User: The target is a type II toxin-antitoxin system HicB family antitoxin from Trebonia sp.

Target sequence: METTTYSALCERAGRWWTIRVPQVDGLTAQVRSLDQAEIVTRQSIARFLGIPPESIRVEVIPDAPAPVARALQARHAARQAAHAAGQATRAALEALAREGCPFHDAATLLGLTPAEIDHYGPAEAAMPGLRDDSGSLETAGQ

Starting binder: SAEEELREALRRIKRRAMEAVRRALSPGGGAFSPEEREALLREIERAFEREIERIIRAWRRFRRR

In silico complex, binder last:
């Protein structure tokens, strides 16, 4: 199932939360409590764009006191960077494996922490021959 | 060459990561001043650059053996 994620930016305005959806120009909504924000936003997007609600994923982002907002935004950015670091680690391990480097030696060369070794390990089962990482047993290879 | 392929893969990962981090720090999410945002982006980019060079040095060390 294909889904698209939209952001429901919620700001307090009197007794209401006003919702803006940056990805959809002109769409606003209001709710009395944040627990309704996801449902109301999904329905509003579906009606506004004429798409099935099942294809819509909503992330509710409330306007928070500044220290909380800084922490939330920083944690989101850190997750993106950590994801990329994992991708880089996998690429390096794959490249070393293609050159015949056993996993334990590759881990030492890259300075992996014990947690990273647990995460990336056991796939070290020596591949029959030098193979690509795309999931199959190897034929002759690089 | 295998080193060039690895370097390019790491550069692509860095580029996509910097786009994602910039979006995560965008003004719509709003807690950082423009100056703070650019400083954080610069620091994160430098960290990626250092990591790429560390990986390439490890690769070269393996190849020399």
């Amino acid at each position: 199932m294909e889904t698209t994620t939209y952001s429901a930016l919620c700001e307090r305005a009197g007794r209401w939360w006003t919702i803006r959806v940056p990805q959809v120009d002109g769409l606003t909504a209001q709710v009395r409590s944040l627990d309704q924000a996801e449902i109301v936003t999904r329905q509003s997007i579906a009606r506004f764009l004429g798409i099935p609600p099942e294809s819509i994923r909503v992330e509710v982002i409330p306007d928070a006191p500044a220290p909380v907002a800084r922490a939330l935004q920083a944690r989101h950015a850190a997750r993106q960077a950590a994801h990329a670091a994992g991708q880089a680690t996998r690429a390096a391990l794959e490249a070393l494996a293609r050159e015949g480097c056993p996993f334990h030696d590759a881990a030492t060369l890259l300075g992996l922490t014990p947690a990273e070794i647990d995460h990336y390990g056991p796939a070290e089962a020596a591949m029959p021959g030098l193979r690509d990482d795309s999931g199959s047993l190897e034929t002759a290879g690089q | 060459s295998a080193e060039e392929e690895l370097r390019e893969a790491l550069r692509r990962i860095k580029r996509r990561a910097m786009e994602a981090v910039r979006r995560a720090l965008s003004p719509g999410g709003g807690a950082f001043s423009p100056e703070e945002r650019e400083a954080l982006l610069r620091e994160i980019e430098r960290a990626f650059e250092r990591e790429i060079e560390r990986i390439i040095r490890a690769w070269r060390r393996f190849r020399r053996r």

All structures and binding effects here are computed predictions, not experimental findings.

What happens with glutamate in place of the binder's Phe32 and tyrosine in place of Phe48?

Advisor: The design scores far below the start, with no reliable placement on the target. Phe32 lay against the target's Arg70 and Gln73, and Phe48 against its Ala81 and Ala84. Glutamate gives up a ring, while tyrosine's hydroxyl may lack a partner among those alanines; either could be responsible.

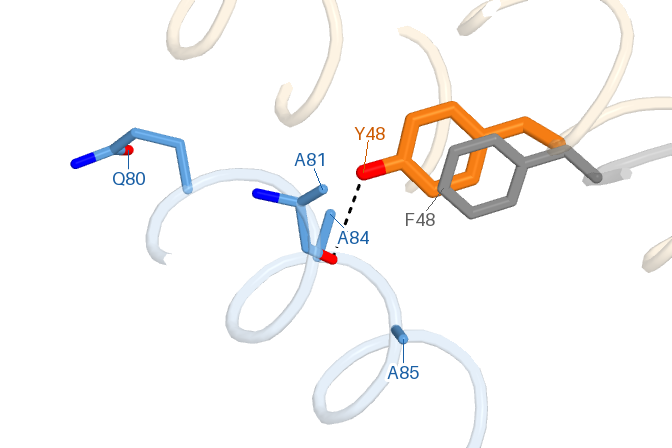
Tyrosine in place of Phe48 near target Ala81 and Ala84, with old side chains gray, new ones orange and target residues blue. These views use one predicted model apiece and draw its polar contacts as dashes; the discussion ignores those that don't recur across predictions.

User: What about methionine in place of Leu25, lysine in place of Glu36 and alanine in place of Ile55?

Advisor: A large predicted loss, leaving the binding mode uncertain. Leu25 touched target Ala77, which methionine might also manage. But lysine turns Glu36's salt bridge with target Arg70 into likely repulsion, and alanine probably cannot fill Ile55's space against target Ala92 and Leu110.

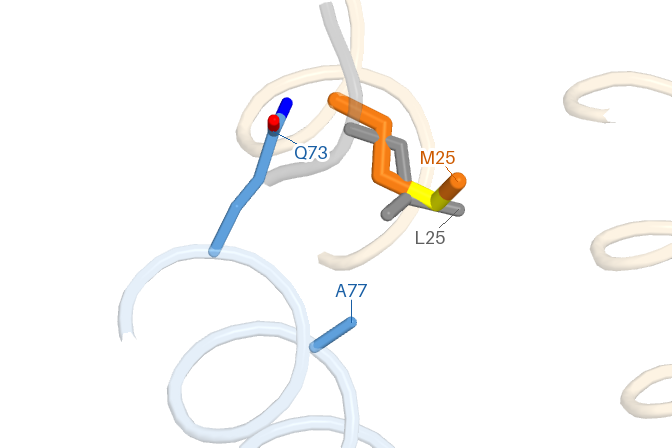
Methionine in place of Leu25, beside target Gln73 and Ala77.

User: And histidine in place of Gly28, glutamate in place of Arg54 and leucine in place of Phe62?

Advisor: This comes out far behind in the prediction, without a settled position. Gly28, in the binder's loop, had no lasting contact. Arg54 donated a hydrogen bond to the backbone of target Leu110, which glutamate cannot do, and leucine may underfill Phe62's site among target Leu96, Glu99, Cys101 and Leu109.

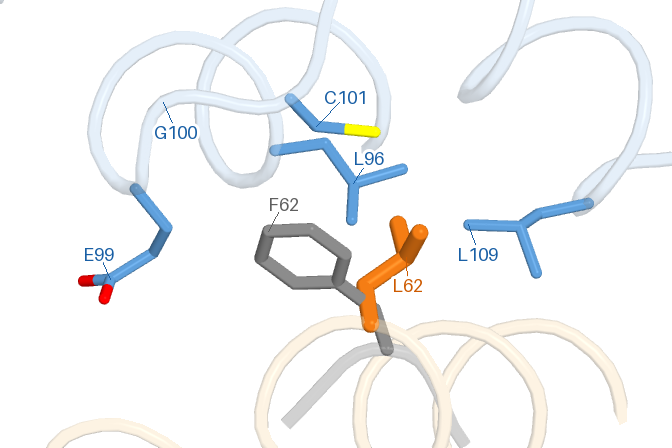
Leucine in place of Phe62, near target Leu96, Cys101 and Leu109.

User: How about glutamate in place of Ala2, valine in place of Ala17 and lysine in place of Leu25?

Advisor: The set is predicted to be severely damaging, and no convincing complex forms. Ala2 only grazed target Glu99, and Ala17 target Ala84. Glutamate might repel the former and valine crowd the latter, while lysine brings charge to Leu25's nonpolar contact with target Ala77.

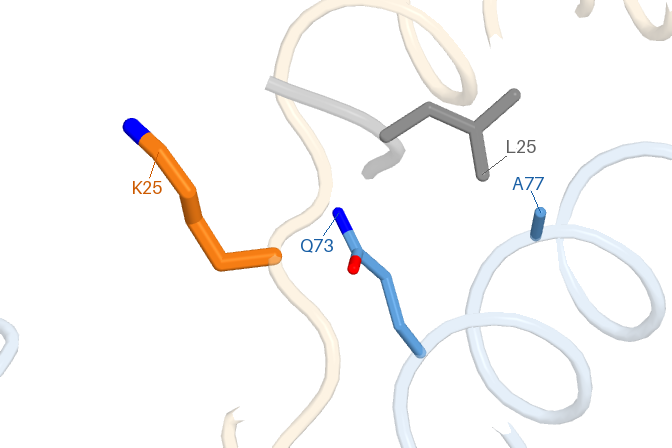
Lysine in place of Leu25, beside target Gln73 and Ala77.

User: What do isoleucine in place of Val21 and tryptophan in place of Phe62 do?

Advisor: They give a large predicted gain, making this the best design so far. Ile21 keeps valine's contact with target Ala81. Trp62 still meets target Leu96, Cys101 and Leu109, adds Gly100 and Pro102, and hydrogen-bonds to Glu99's backbone. Binder Arg61 now touches target Leu109, though Leu25 loses its backbone hydrogen bond to target Gln73. Tryptophan's broad ring and NH offer a plausible explanation, but neither mutation appears alone.

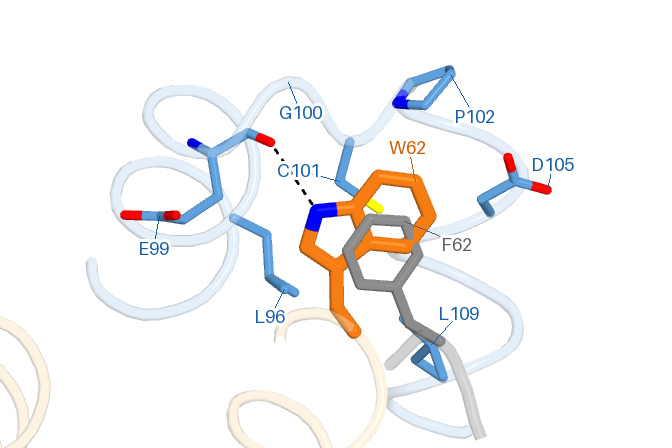
Tryptophan in place of Phe62, near target Leu96, Glu99, Pro102 and Leu109.

User: On that background, what about tryptophan in place of Leu6, glycine in place of Ile13 and serine in place of Phe32?

Advisor: It scores far below the best design so far and has no dependable docking. Tryptophan may be too bulky where Leu6 met target Ala95. Glycine removes Ile13's packing against target Ala84 and Gln87 and may loosen the first helix, while serine removes the ring beside target Arg70.

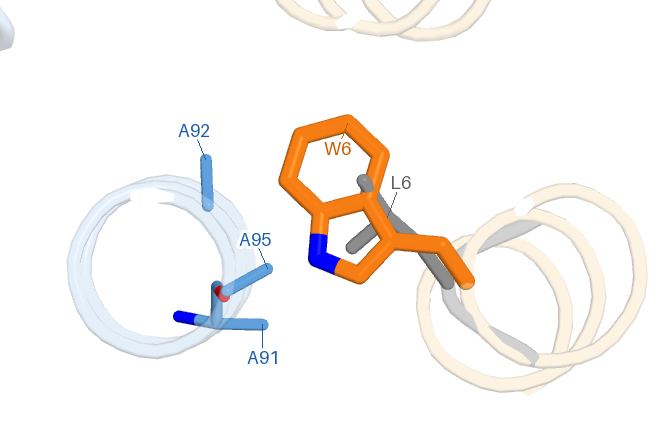
Tryptophan in place of Leu6, near target Ala91, Ala92 and Ala95.

User: And phenylalanine in place of Arg61 with glutamine in place of Trp62?

Advisor: The pair brings a large predicted loss, with the arrangement unresolved. Both residues rested on target Leu109. Glutamine can donate a hydrogen bond, but probably cannot replace tryptophan's wide nonpolar surface; phenylalanine's share is unknown.

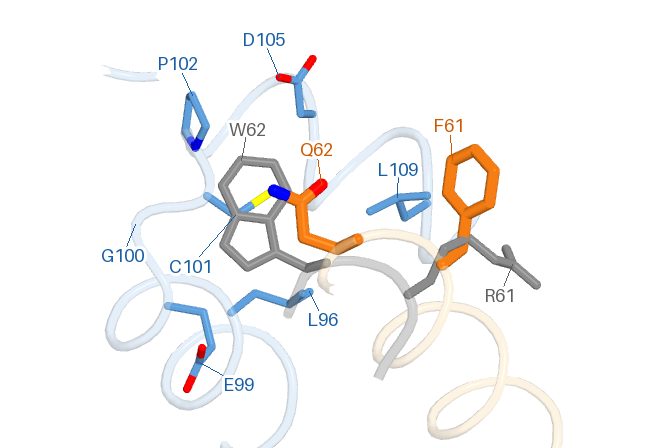
Phenylalanine in place of Arg61 and glutamine in place of Trp62, near target Leu96 and Leu109.

User: How do glutamate in place of Ile13, lysine in place of Arg23 and alanine in place of Glu36 fare?

Advisor: They come out far behind in the prediction, with no trustworthy fit. Glutamate puts charge where Ile13 lay on target Ala84. Lysine might preserve Arg23's salt bridge to target Glu38, but alanine cannot preserve Glu36's to target Arg70.

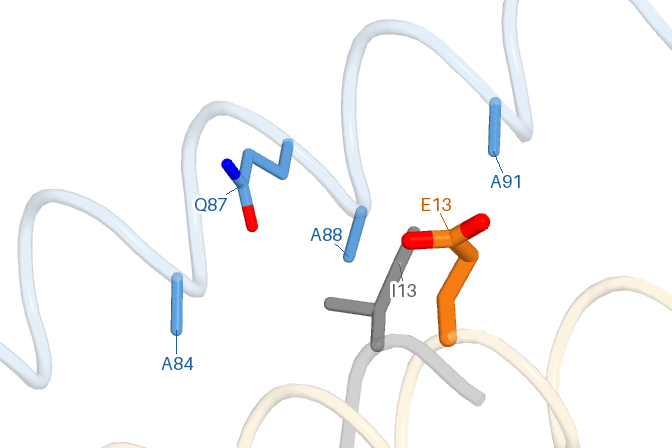
Glutamate in place of Ile13, near target Ala84, Gln87 and Ala88.

User: What about aspartate in place of Phe32, phenylalanine in place of Trp62 and glutamine in place of Arg63?

Advisor: These are predicted to be highly damaging, leaving no clear binding mode. Phenylalanine cannot make Trp62's hydrogen bond, yet the starting design docked with it. That casts suspicion also on losing Phe32's ring against target Arg70; Arg63 only brushed target Glu99.

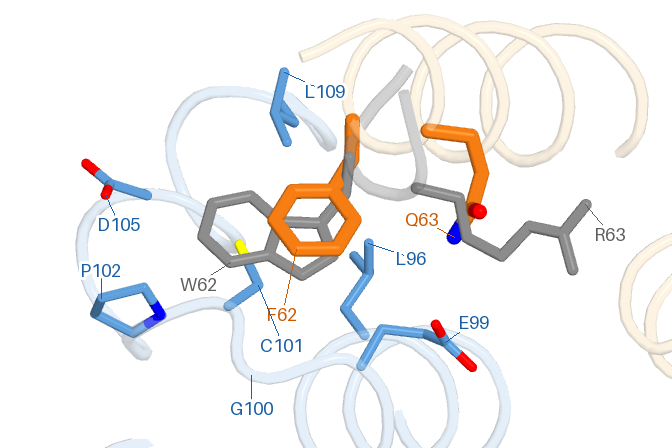
Phenylalanine in place of Trp62 and glutamine in place of Arg63, near target Glu99 and Leu109.

User: And asparagine in place of Ile13, leucine in place of Ile55 and valine in place of Arg61?

Advisor: The combination is predicted to be tolerated, with no real change, and is not carried forward. Asn13 leaves target Gln87 but stays on Ala84 and hydrogen-bonds to its backbone. Leu55 keeps target Ala92 and trades Leu110 for Ala88, while Val61 still touches target Leu109. Similar coverage may explain the tie.

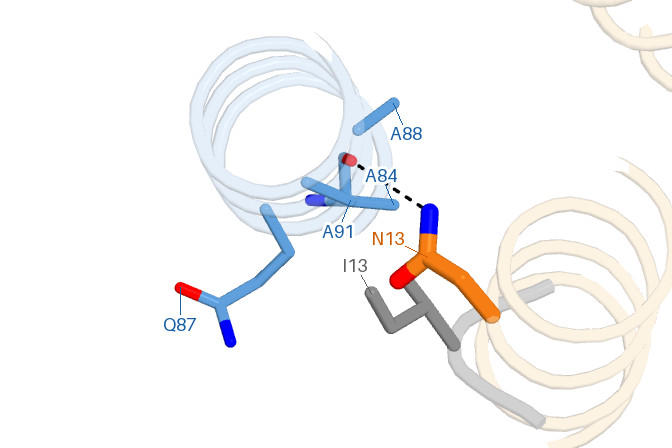
Asparagine in place of Ile13, near target Ala84 and Gln87.

User: What comes of isoleucine in place of Ala24, leucine in place of Glu51 and phenylalanine in place of Trp59?

Advisor: A clear predicted gain, and this becomes the best design so far. Ile24 adds target Gln80 to alanine's contacts with His76 and Ala77. Leu51 reaches target Ala85, whereas glutamate had no stable partner, and Phe59 keeps tryptophan's contacts with target Ala95, Leu96 and Glu99. Fuller nonpolar coverage of the alanine-rich helix probably outweighs the lost contacts, including Arg23's salt bridge, though no single mutation can be credited.

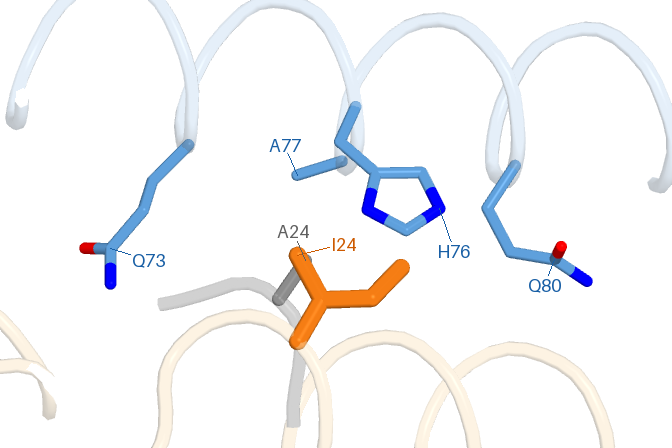
Isoleucine in place of Ala24, near target His76, Ala77 and Gln80.

User: From there, what about glutamate in place of Arg46 and alanine in place of Arg64?

Advisor: The design scores level with the best so far, which stands. Neither position in the binder's second helix holds a target contact before or after, which probably explains the indifference to charge.

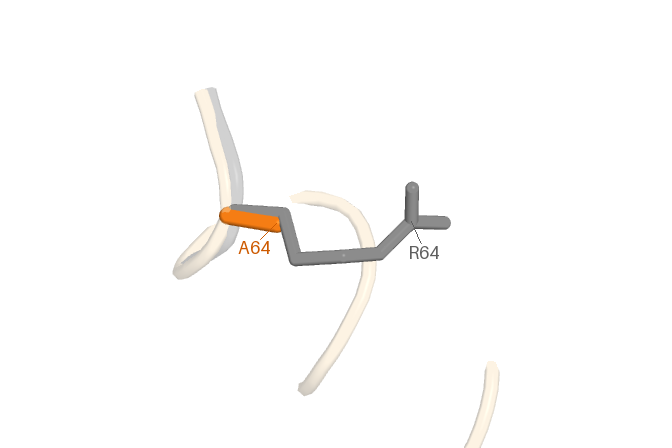
Alanine in place of Arg64, with no target residue close enough to draw.

User: And glutamate in place of Ala9 with alanine in place of Pro27?

Advisor: There is no appreciable predicted gain or loss, so neither is kept. Both positions lacked regular contacts; now Glu9 touches target Ala91, and the backbones of Ala27 and Ile24 hydrogen-bond to target Gln73. The contacts don't explain why this brings no benefit.

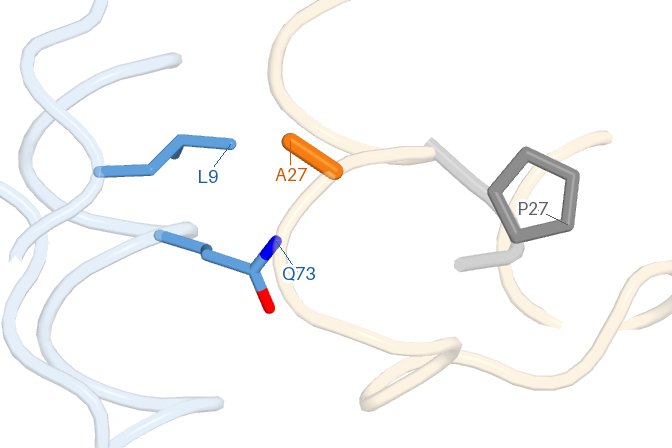
Alanine in place of Pro27, near target Leu9 and Gln73.

User: What if alanine in place of Pro27 comes with alanine in place of Glu45?

Advisor: This comes out about even in the prediction and is set aside. Ala27 only skims target Ser7, Leu9 and Gln73, and position 45 stays out of the interface. Ile24's backbone again bonds to target Gln73, apparently to little effect.

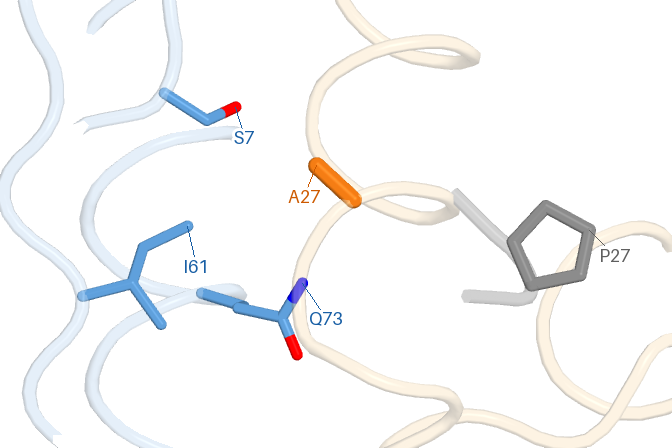
Alanine in place of Pro27, near target Ser7, Ile61 and Gln73.

User: How about asparagine in place of Arg16, threonine in place of Ser26 and alanine in place of Pro27?

Advisor: They are predicted to be tolerated, without displacing the best design so far. Positions 16 and 26 have no consistent contacts either way. Ala27 touches target Leu9 and its backbone bonds to Gln73, suggesting again that added contacts from this loop matter little.

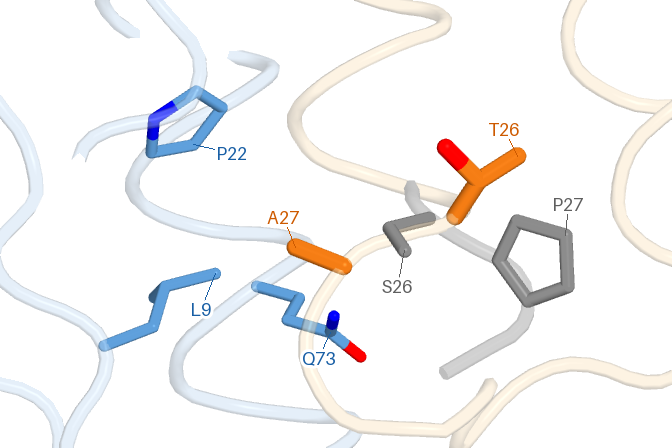
Threonine in place of Ser26 and alanine in place of Pro27, near target Leu9, Pro22 and Gln73.

User: And arginine in place of Ile24, lysine in place of Ile55 and leucine in place of Phe59?

Advisor: The design scores far below the best so far, with no credible placement. Ile24 covered target His76, Ala77 and Gln80, and Ile55 target Ala88, Ala92 and Leu110. Burying charges there is probably costly, and leucine may cover target Ala95 and Leu96 less well than Phe59.

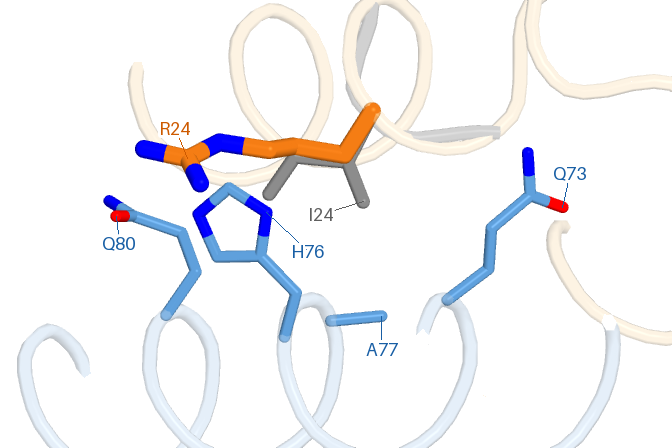
Arginine in place of Ile24, near target His76, Ala77 and Gln80.

User: Which design is best overall, and what does this target want?

Advisor: The one with Ile21, Ile24, Leu51, Phe59 and Trp62, which scores far above the start with a confidently predicted interface.

Its sequence: SAEEELREALRRIKRRAMEAIRRILSPGGGAFSPEEREALLREIERAFERLIERIIRAFRRWRRR

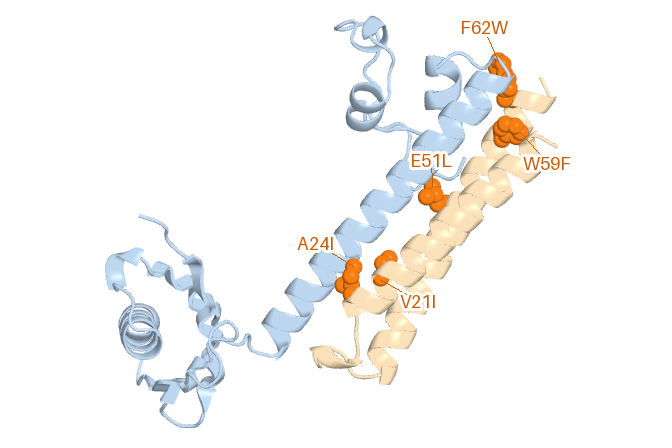
The final complex, with the target pale blue, the binder pale orange and side chains that differ from the start as orange spheres.

The predictions favor nonpolar coverage of the target's alanine-rich helix by binder Leu6, Leu10, Ile21, Ile24, Phe48, Leu51, Ile55 and Phe59. At one end they favor Trp62, against target Leu96, Pro102 and Leu109 and bonded to Glu99's backbone, with Arg63 pairing with Glu99's side chain. At the other, they favor keeping Phe32 and Glu36 against target Arg70.

Isoleucine or asparagine can serve at binder position 13, and isoleucine or leucine at 55, while the changes at 16, 26, 27, 45, 46 and 64 matter little. The predictions argue against charge at 13, 24 or 55, removing the rings at 32 or 62, and losing the acid at 36, although each warning comes from designs with several mutations.